The target was the S4 domain-containing protein YaaA.

Target sequence: MIIIKYFTIVGDCITLGQFLKEESIVSSGGQAKFYLQDNPVTLNGALENRRGKKIRVGDHLLVDGQEYEFRRED

Starting antibody Fv, numbered sequentially along each chain: VH: EVQLLESGGGLEQPGGSLRLSCVVSGFTFSKYMMNWVRQAPGKGLEWVAIIYPGGKYTYHADSVKGRFTISRDDSKNTLFLQMNNLRAEDTAVYYCTTYDPSLRGGPLAFWGQGTLVTVSS VL: DIVMTQSPLSLPVSPGEPASISCRSTQSLSTSYISRLDWYLQKPGQSPQLLIYLASNRASGVPDRFSGSGSGTYFTLKISRVEAEDFGVYYCVQNLGFLPTFGQGTKLEIK

This is the structural model for those sequences.
Amino acid sequence: MIIIKYFTIVGDCITLGQFLKEESIVSSGGQAKFYLQDNPVTLNGALENRRGKKIRVGDHLLVDGQEYEFRRED
Amino acid sequence: EVQLLESGGGLEQPGGSLRLSCVVSGFTFSKYMMNWVRQAPGKGLEWVAIIYPGGKYTYHADSVKGRFTISRDDSKNTLFLQMNNLRAEDTAVYYCTTYDPSLRGGPLAFWGQGTLVTVSS
Amino acid sequence: DIVMTQSPLSLPVSPGEPASISCRSTQSLSTSYISRLDWYLQKPGQSPQLLIYLASNRASGVPDRFSGSGSGTYFTLKISRVEAEDFGVYYCVQNLGFLPTFGQGTKLEIK
Repeated sequence: MIIIKYFTIVGDCITLGQFLKEESIVSSGGQAKFYLQDNPVTLNGALENRRGKKIRVGDHLLVDGQEYEFRRED
Repeated sequence: EVQLLESGGGLEQPGGSLRLSCVVSGFTFSKYMMNWVRQAPGKGLEWVAIIYPGGKYTYHADSVKGRFTISRDDSKNTLFLQMNNLRAEDTAVYYCTTYDPSLRGGPLAFWGQGTLVTVSS
Repeated sequence: DIVMTQSPLSLPVSPGEPASISCRSTQSLSTSYISRLDWYLQKPGQSPQLLIYLASNRASGVPDRFSGSGSGTYFTLKISRVEAEDFGVYYCVQNLGFLPTFGQGTKLEIK
């Protein structure tokens, strides 16, 4: 059973590295690069390893089996 | 030029086994989540199973859990479905399908032509 | 589980006429401005092909006579003028969590 977590994007987008920091999965951008090399992260159905990749509302992200949905700040 | 080519379908008795294969080209197979979806004759579509890149995470529909096992061999660009303890209700065309990651939301955009599995006495 | 219900199940149409197919879900498919509802066409003897994703975005190569709309639990696919290549079975699909649920299909057939 997959449980979906919701994340609110402030502004137009968030980078994958910034997202990993905001979720406390990593503590820095350098750790984000290392994390993405060793742990499966998929964006819209395929692996994404670029910490600078922009994520927008409507994208579908999986981090090590955890699904994330993105919504806009009101 | 994306191609998904299923094989391994055929006629089997209840309680029997089959192994389906799906050979993939046109993208880096090892990066993709992969799915099986089936369609019983004259019926709608039913999701069967998903496998994540690396193969650590797999999920199966309740109707096949414990009987079917999705797997992958990234060195051969091949997705598998091992089907054990087959039942008449497993009779269907089985599709290999995956996402176009350039599309927001991850819809299932690429589909094979399907392979027919018939389970009857 | 999310149940997807299509209406009508059969839709006879003459070429040149408009067509409209509806889809309801037992739970909202929408958050913010995004609705996770996709539409597929399965032509006779073929595998499904993606038409519309996220309720209203046309997939590549899909003519602009196809349009999707709706939000929450109710969605509509419209064809402004049906052409010969449009006949087949249309499916709506919820895509909330990579575990899709399909509607039962609407057969668009020659009147």

All structures and outcomes here were computed, and none was measured in the lab.

## VH Y99H/G106H

The predicted grip of the VH Y99H/G106H variant on the target loosened sharply. In the starting design, these CDR-H3 residues faced one target loop, VH Y99 resting against G45 and VH G106 grazing N44. With both histidines present, the complex could not be modelled reliably, leaving no new contacts to interpret. The starting design remained the baseline.

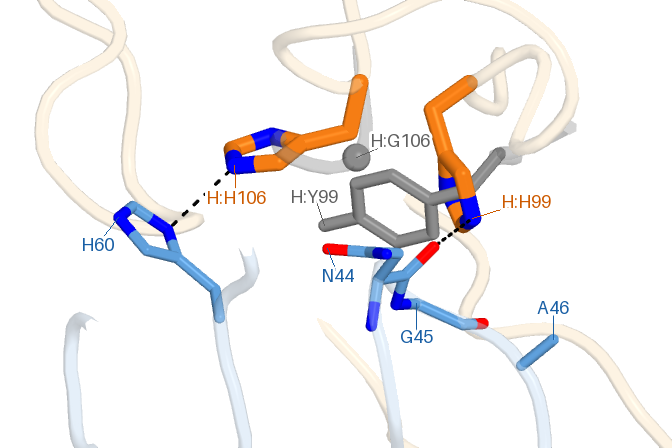
VH Y99H/G106H near target N44, G45, A46 and H60, with old side chains gray, new ones orange and target residues blue. These views use one predicted model apiece and draw its polar contacts as dashes; the text goes by what most predictions agree on, which may be fewer bonds.

## VL S32R/I34V

With VL S32R/I34V in CDR-L1, the predicted affinity fell. VL S32 had hydrogen-bonded to the backbone of target R72, whereas arginine found no lasting partner, perhaps because target R71 and R72 share its charge. The shorter VL V34 kept target G58 but lost V57. CDR-L3 also gained a hydrogen bond to target E67 while letting go of H60 and I2 at other positions. Neither change was kept.

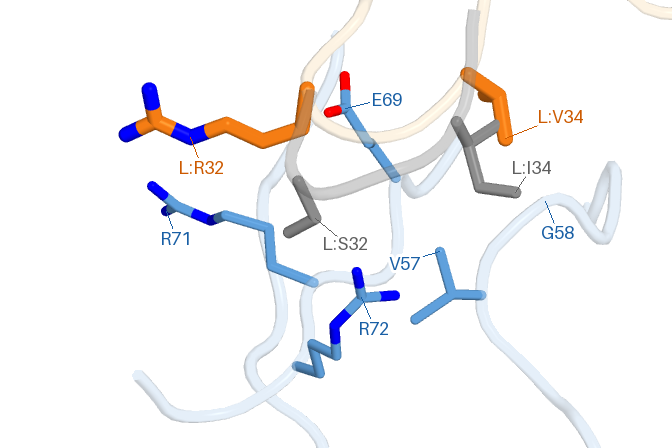
VL S32R/I34V beside target V57, G58, R71 and R72.

## VL T31Q/I34F

Our calculations indicated that VL T31Q/I34F disfavored complex formation. VL T31 had only brushed target R71, while glutamine lay against target Y6 and hydrogen-bonded to it. VL F34 covered target V57 and G58 as isoleucine had. Apart from VL R36 no longer nestling against target E69, the contacts did little to explain the decline. The baseline stood.

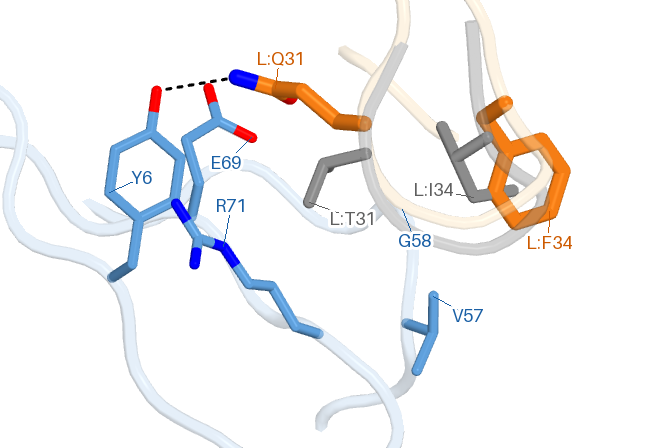
VL T31Q/I34F with target Y6, V57, G58 and R71.

## VL F98L

Introducing VL F98L into CDR-L3 left the predicted affinity about unchanged. Phenylalanine had spanned target G45, H60, L62 and E67. Leucine reached only H60 and E67 but added a backbone hydrogen bond to E67, while VH G105 and VL L96 lost theirs to target H60. An aromatic ring seemed unnecessary here, but the change was not adopted.

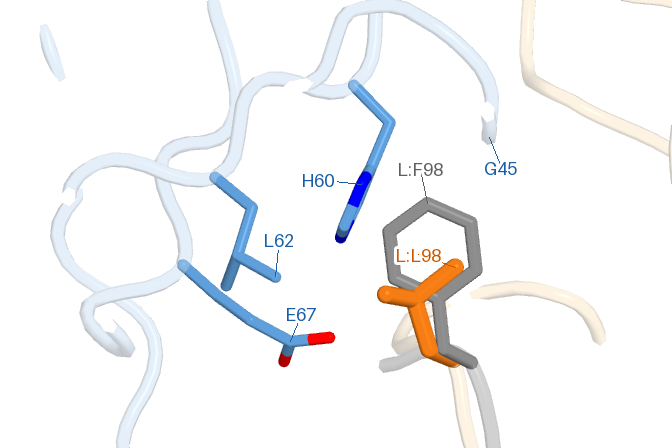
VL F98L among target G45, H60, L62 and E67.

## VH G106T and VL G97W

The variant carrying VH G106T and VL G97W was predicted to bind worse. Both glycines had made only glancing contact, and their replacements settled against the target, VH T106 at N44 and VL W97 at I4. New hydrogen bonds formed elsewhere to target E67 and E69, but VH Y57 lost one to target D64, VH G105 lost one to N44, and VH M33 left L62. The added bulk may have shifted the fit. Both changes were dropped.

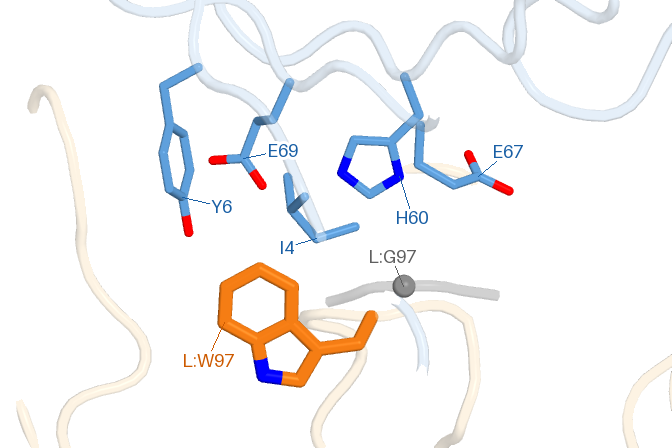
VL G97W near target I4, H60 and E67.

## VH Y57R/S102E

The modelled grip of the VH Y57R/S102E variant neither tightened nor loosened appreciably. VH Y57 in CDR-H2 had lain across target D64 and G65, hydrogen-bonding to the side chain and backbone of D64. Arginine kept only G65, though its positive charge may have suited the acidic surroundings. In CDR-H3, VH E102 just reached target R56, where serine had made no lasting contact. The baseline was retained.

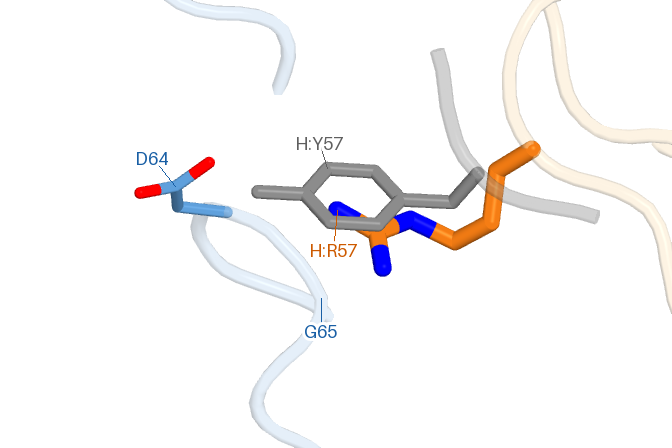
VH Y57R beside target D64 and G65.

## VH G54F and VL F98I

With VH G54F and VL F98I, the predicted affinity rose. Phenylalanine gave CDR-H2 a hydrophobic contact with target L47 that glycine had lacked. VL I98 kept target H60 and L62, gave up G45, reached I2 and traded its packing against E67 for a backbone hydrogen bond. Either new nonpolar contact could have helped. This variant became the baseline.

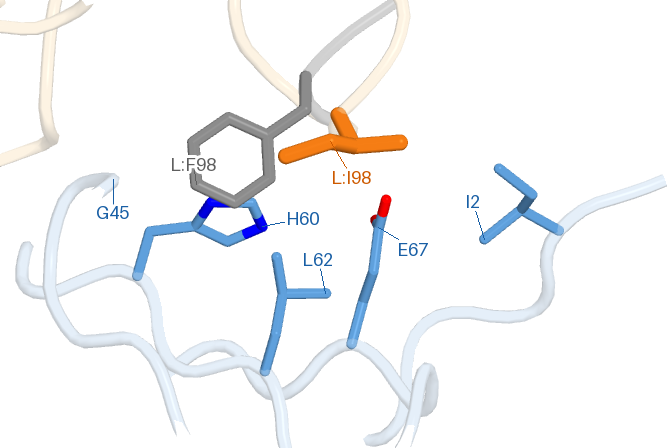
VL F98I with target I2, G45, H60, L62 and E67.

## VH Y57E

Our calculations indicated that VH Y57E strongly disfavored complex formation. Glutamate kept none of the tyrosine's contacts with target D64 and G65. VH K56 also lost its salt bridge to target D64, and VH P53 came away from target T42. Since arginine had been tolerated here, repulsion from D64 was a likelier cause than loss of the ring alone. The change was discarded.

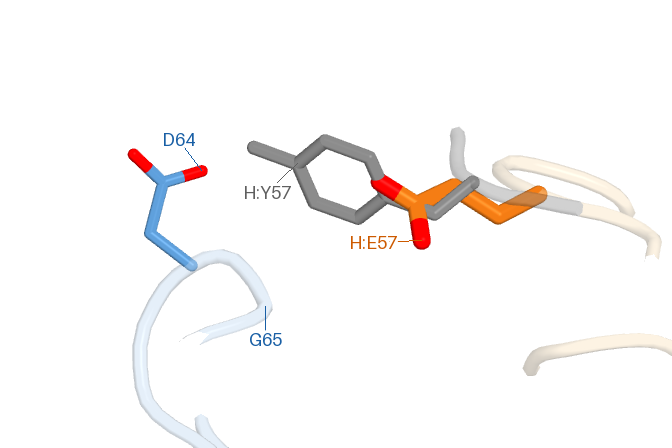
VH Y57E next to target D64 and G65.

## VL I34G

Introducing VL I34G greatly decreased the predicted affinity. Isoleucine had covered target V57 and G58, and glycine held neither. VL Y33 moved onto target G58 and off R72, VL R36 lost its packing against target E69, and VH R104 came close to the like-charged target R56. The hydrophobic side chain probably both covered this target loop and positioned CDR-L1. The baseline kept its isoleucine.

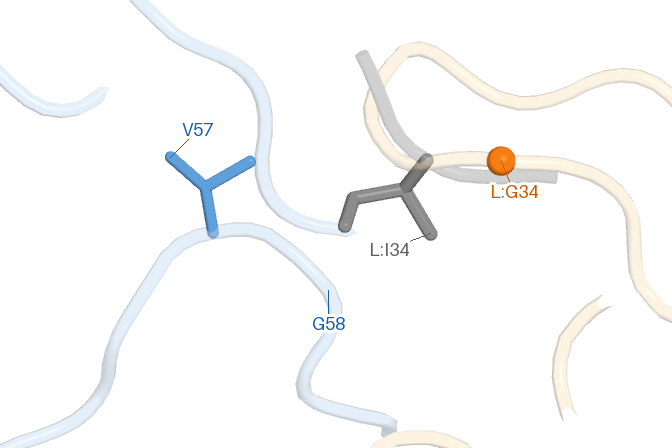
VL I34G facing target V57 and G58.

## VH G106S and VL R36N

The variant with VH G106S and VL R36N was predicted to bind worse. VL R36 in CDR-L1 had hydrogen-bonded to the backbone of target G58 and D59 and formed a salt bridge with E69. The shorter asparagine offered only a hydrogen bond to target H60. VH S106 also bonded to H60 and touched N44, while VH M33 lost target L62 and VL Y33 lost R72. The new bonds apparently did not offset the losses, and neither change was carried forward.

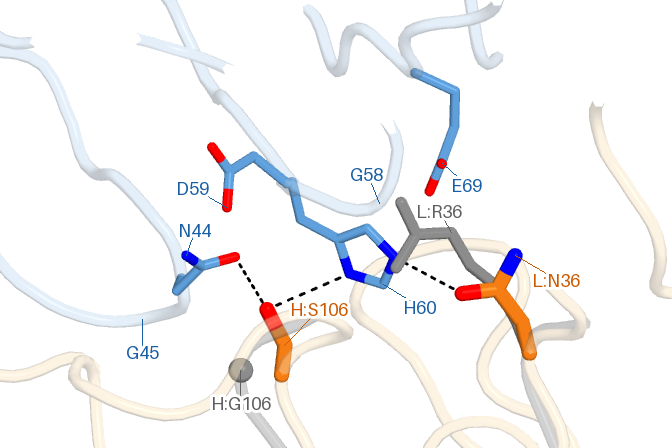
VH G106S and VL R36N around target N44, G58, D59, H60 and E69.

## VH L103H and VL R36Y

The predicted grip of the variant with VH L103H and VL R36Y stayed about the same. VH H103 skimmed target N44, as leucine had. VL Y36 gave up the arginine's hydrogen bonds and salt bridge and lay against target G58 and H60. This suggested that the charge pair was dispensable if a large side chain still covered the surface. The baseline did not change.

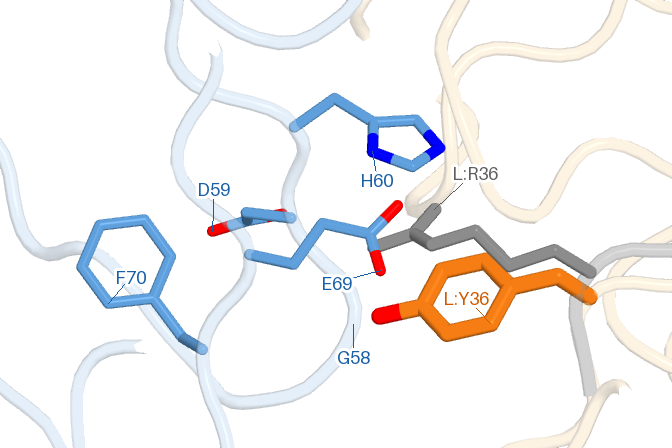
VL R36Y with target G58, D59, H60 and E69.

## VH Y99A/R104G

With VH Y99A/R104G, the predicted affinity fell steeply. The changes stripped CDR-H3 of side chains that had rested on target G45 and G58, respectively, and no dependable model of the complex emerged. The earlier variant lacking VH Y99 had done the same, hinting that this tyrosine supported the loop, though both carried a second change. The variant was set aside.

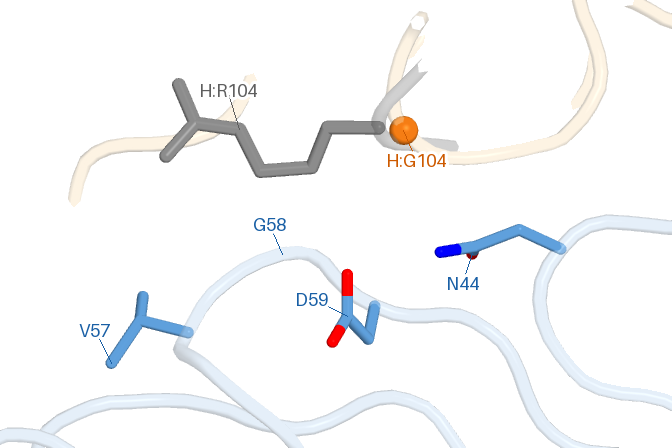
VH R104G near target N44, V57, G58 and D59.

## VH G106H and VL G97L

Our calculations indicated that VH G106H with VL G97L disfavored complex formation. VH H106 pressed against target N44 and H60, and VL L97 against target I4, where the glycines had hardly reached. VL Y33 lost target V57, but the contacts gave no clear cause. Both variants enlarging VL G97 had now fared worse, so room there may have been limited. The complex did tolerate VH H106 well enough to be modelled, which cast more suspicion on VH Y99H in the first variant. Neither change was kept.

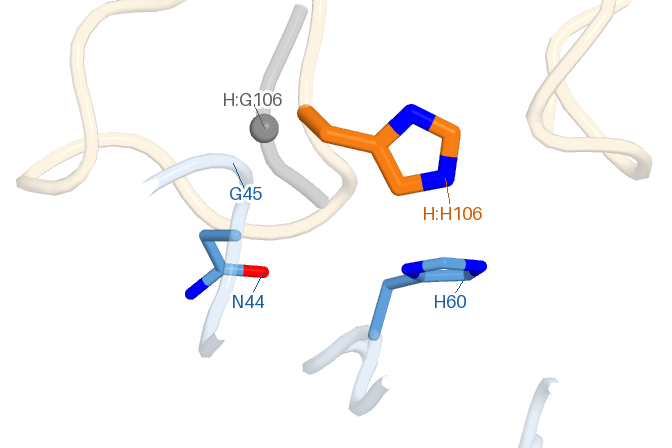
VH G106H beside target N44, G45 and H60.

## VL T31V

Introducing VL T31V increased the predicted affinity. Threonine had made only faint contact with target Y6, F70 and R71, whereas valine sat against Y6, E69 and R71. Replacing a hydroxyl with a methyl group probably suited the tyrosine ring and the aliphatic stems of the charged residues. This variant became the baseline.

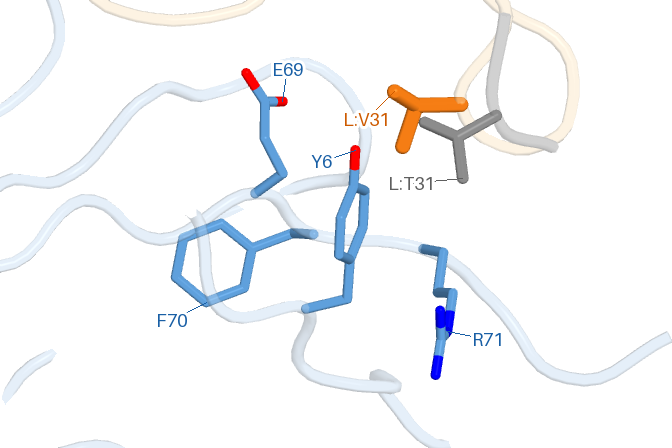
VL T31V among target Y6, E69, F70 and R71.

## VH G106L and VL Y33D

The variant combining VH G106L and VL Y33D was predicted to bind better. VL Y33 had leaned on target V57 and R72, and aspartate exchanged that for a salt bridge with R72. VH L106 lay against target N44 and H60, and VH L103 gained a backbone hydrogen bond to N44. Nearby, VH R104 lost target D59 and VL R36 shifted from H60 to G58. Histidine at VH 106 had reached the same residues in a less favorable variant, so that contact alone did not explain the gain. Both changes entered the baseline.

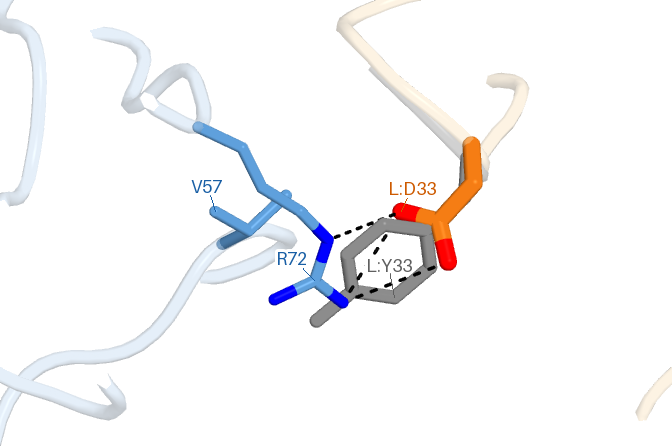
VL Y33D with target V57 and R72.

## VH M33Q and VL I98F

The modelled grip of the variant with VH M33Q and VL I98F loosened greatly. In CDR-H1, glutamine kept the methionine's backbone bond to target G45 and added a hydrogen bond to T42, but lost L62. The restored VL F98 touched target I2 and E67 without the backbone bond to E67. VH Y32 also left target A46, and VH K56 and Y57 lost bonds to target D64. A polar group may have suited the L62 patch poorly, although the reversion could have contributed. The baseline was kept.

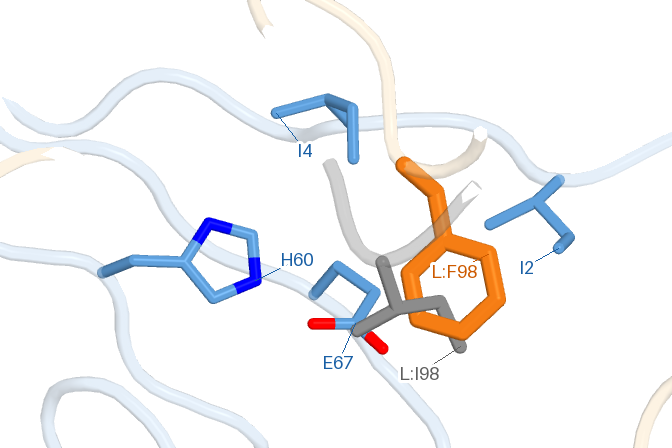
VL I98F near target I2, I4, H60 and E67.

## VH L103S/G105A

With VH L103S/G105A, the predicted affinity dropped sharply. Both original residues had hydrogen-bonded through their backbones to target N44, and VH G105 also to target G58. The replacements lost all these bonds, while VH P101 and R104 slipped off target N44 and G58, respectively. The loop may have needed glycine's small size or backbone freedom, though the serine's role was not separated. Both changes were discarded.

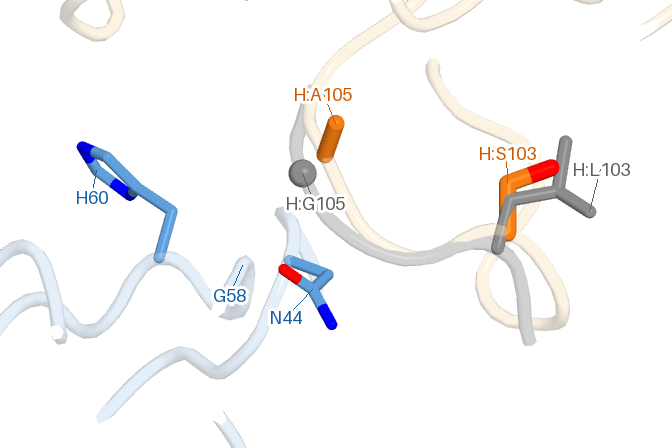
VH L103S/G105A facing target N44, G58 and H60.

## VH M33L/F54E

Our calculations indicated that VH M33L/F54E was roughly neutral toward complex formation. Leucine reproduced the methionine's backbone bond to target G45 and its contacts with G45 and L62, consistent with a preference for nonpolar side chains. VH E54 lost target L47, suggesting that this contact was not essential. The baseline stayed in place.

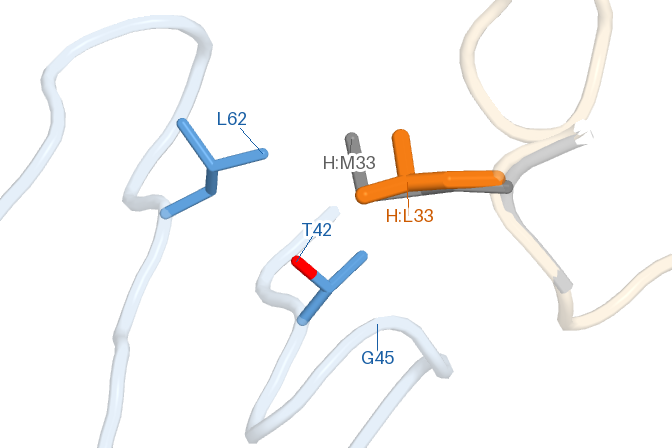
VH M33L with target T42, G45 and L62.

## Final design

The best design carried VH G54F/G106L and VL T31V/Y33D/F98I. It was predicted to bind far better than the starting design, and its interface was modelled with confidence.

Final sequence: VH: EVQLLESGGGLEQPGGSLRLSCVVSGFTFSKYMMNWVRQAPGKGLEWVAIIYPFGKYTYHADSVKGRFTISRDDSKNTLFLQMNNLRAEDTAVYYCTTYDPSLRGLPLAFWGQGTLVTVSS VL: DIVMTQSPLSLPVSPGEPASISCRSTQSLSVSDISRLDWYLQKPGQSPQLLIYLASNRASGVPDRFSGSGSGTYFTLKISRVEAEDFGVYYCVQNLGILPTFGQGTKLEIK

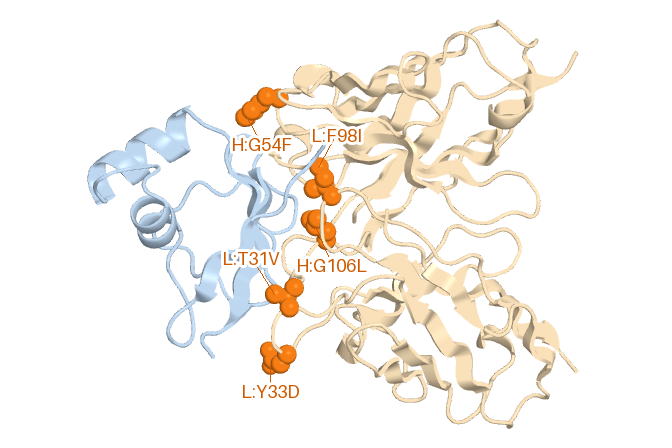
The final complex, with the target pale blue, the binder pale orange and side chains that differ from the start as orange spheres.

## What the target wanted

The predictions favored a binder that held target N44 to L47 and V57 to G58 through backbone hydrogen bonds, notably from VH K31, M33, L103, R104 and G105. They favored keeping tyrosine at VH 99 and glycine at VH 105 and VL 97, although these positions were only tested in pairs.

Nonpolar side chains were favored around those bonds: isoleucine at VL 34 over target G58, valine at VL 31 against Y6, and methionine or leucine at VH 33 against L62. Isoleucine at VL 98, phenylalanine at VH 54 and leucine at VH 106 each belonged to a favorable pair.

Target D64 was suited by VH K56 together with tyrosine or arginine at VH 57, and target R72 by aspartate at VL 33. VL 36 accepted a large arginine or tyrosine. The predictions argued most clearly against an acid at VH 57 and against removing the VL 34 side chain. More tentatively, they disfavored arginine at VL 32 and new polar contacts made at the expense of existing packing.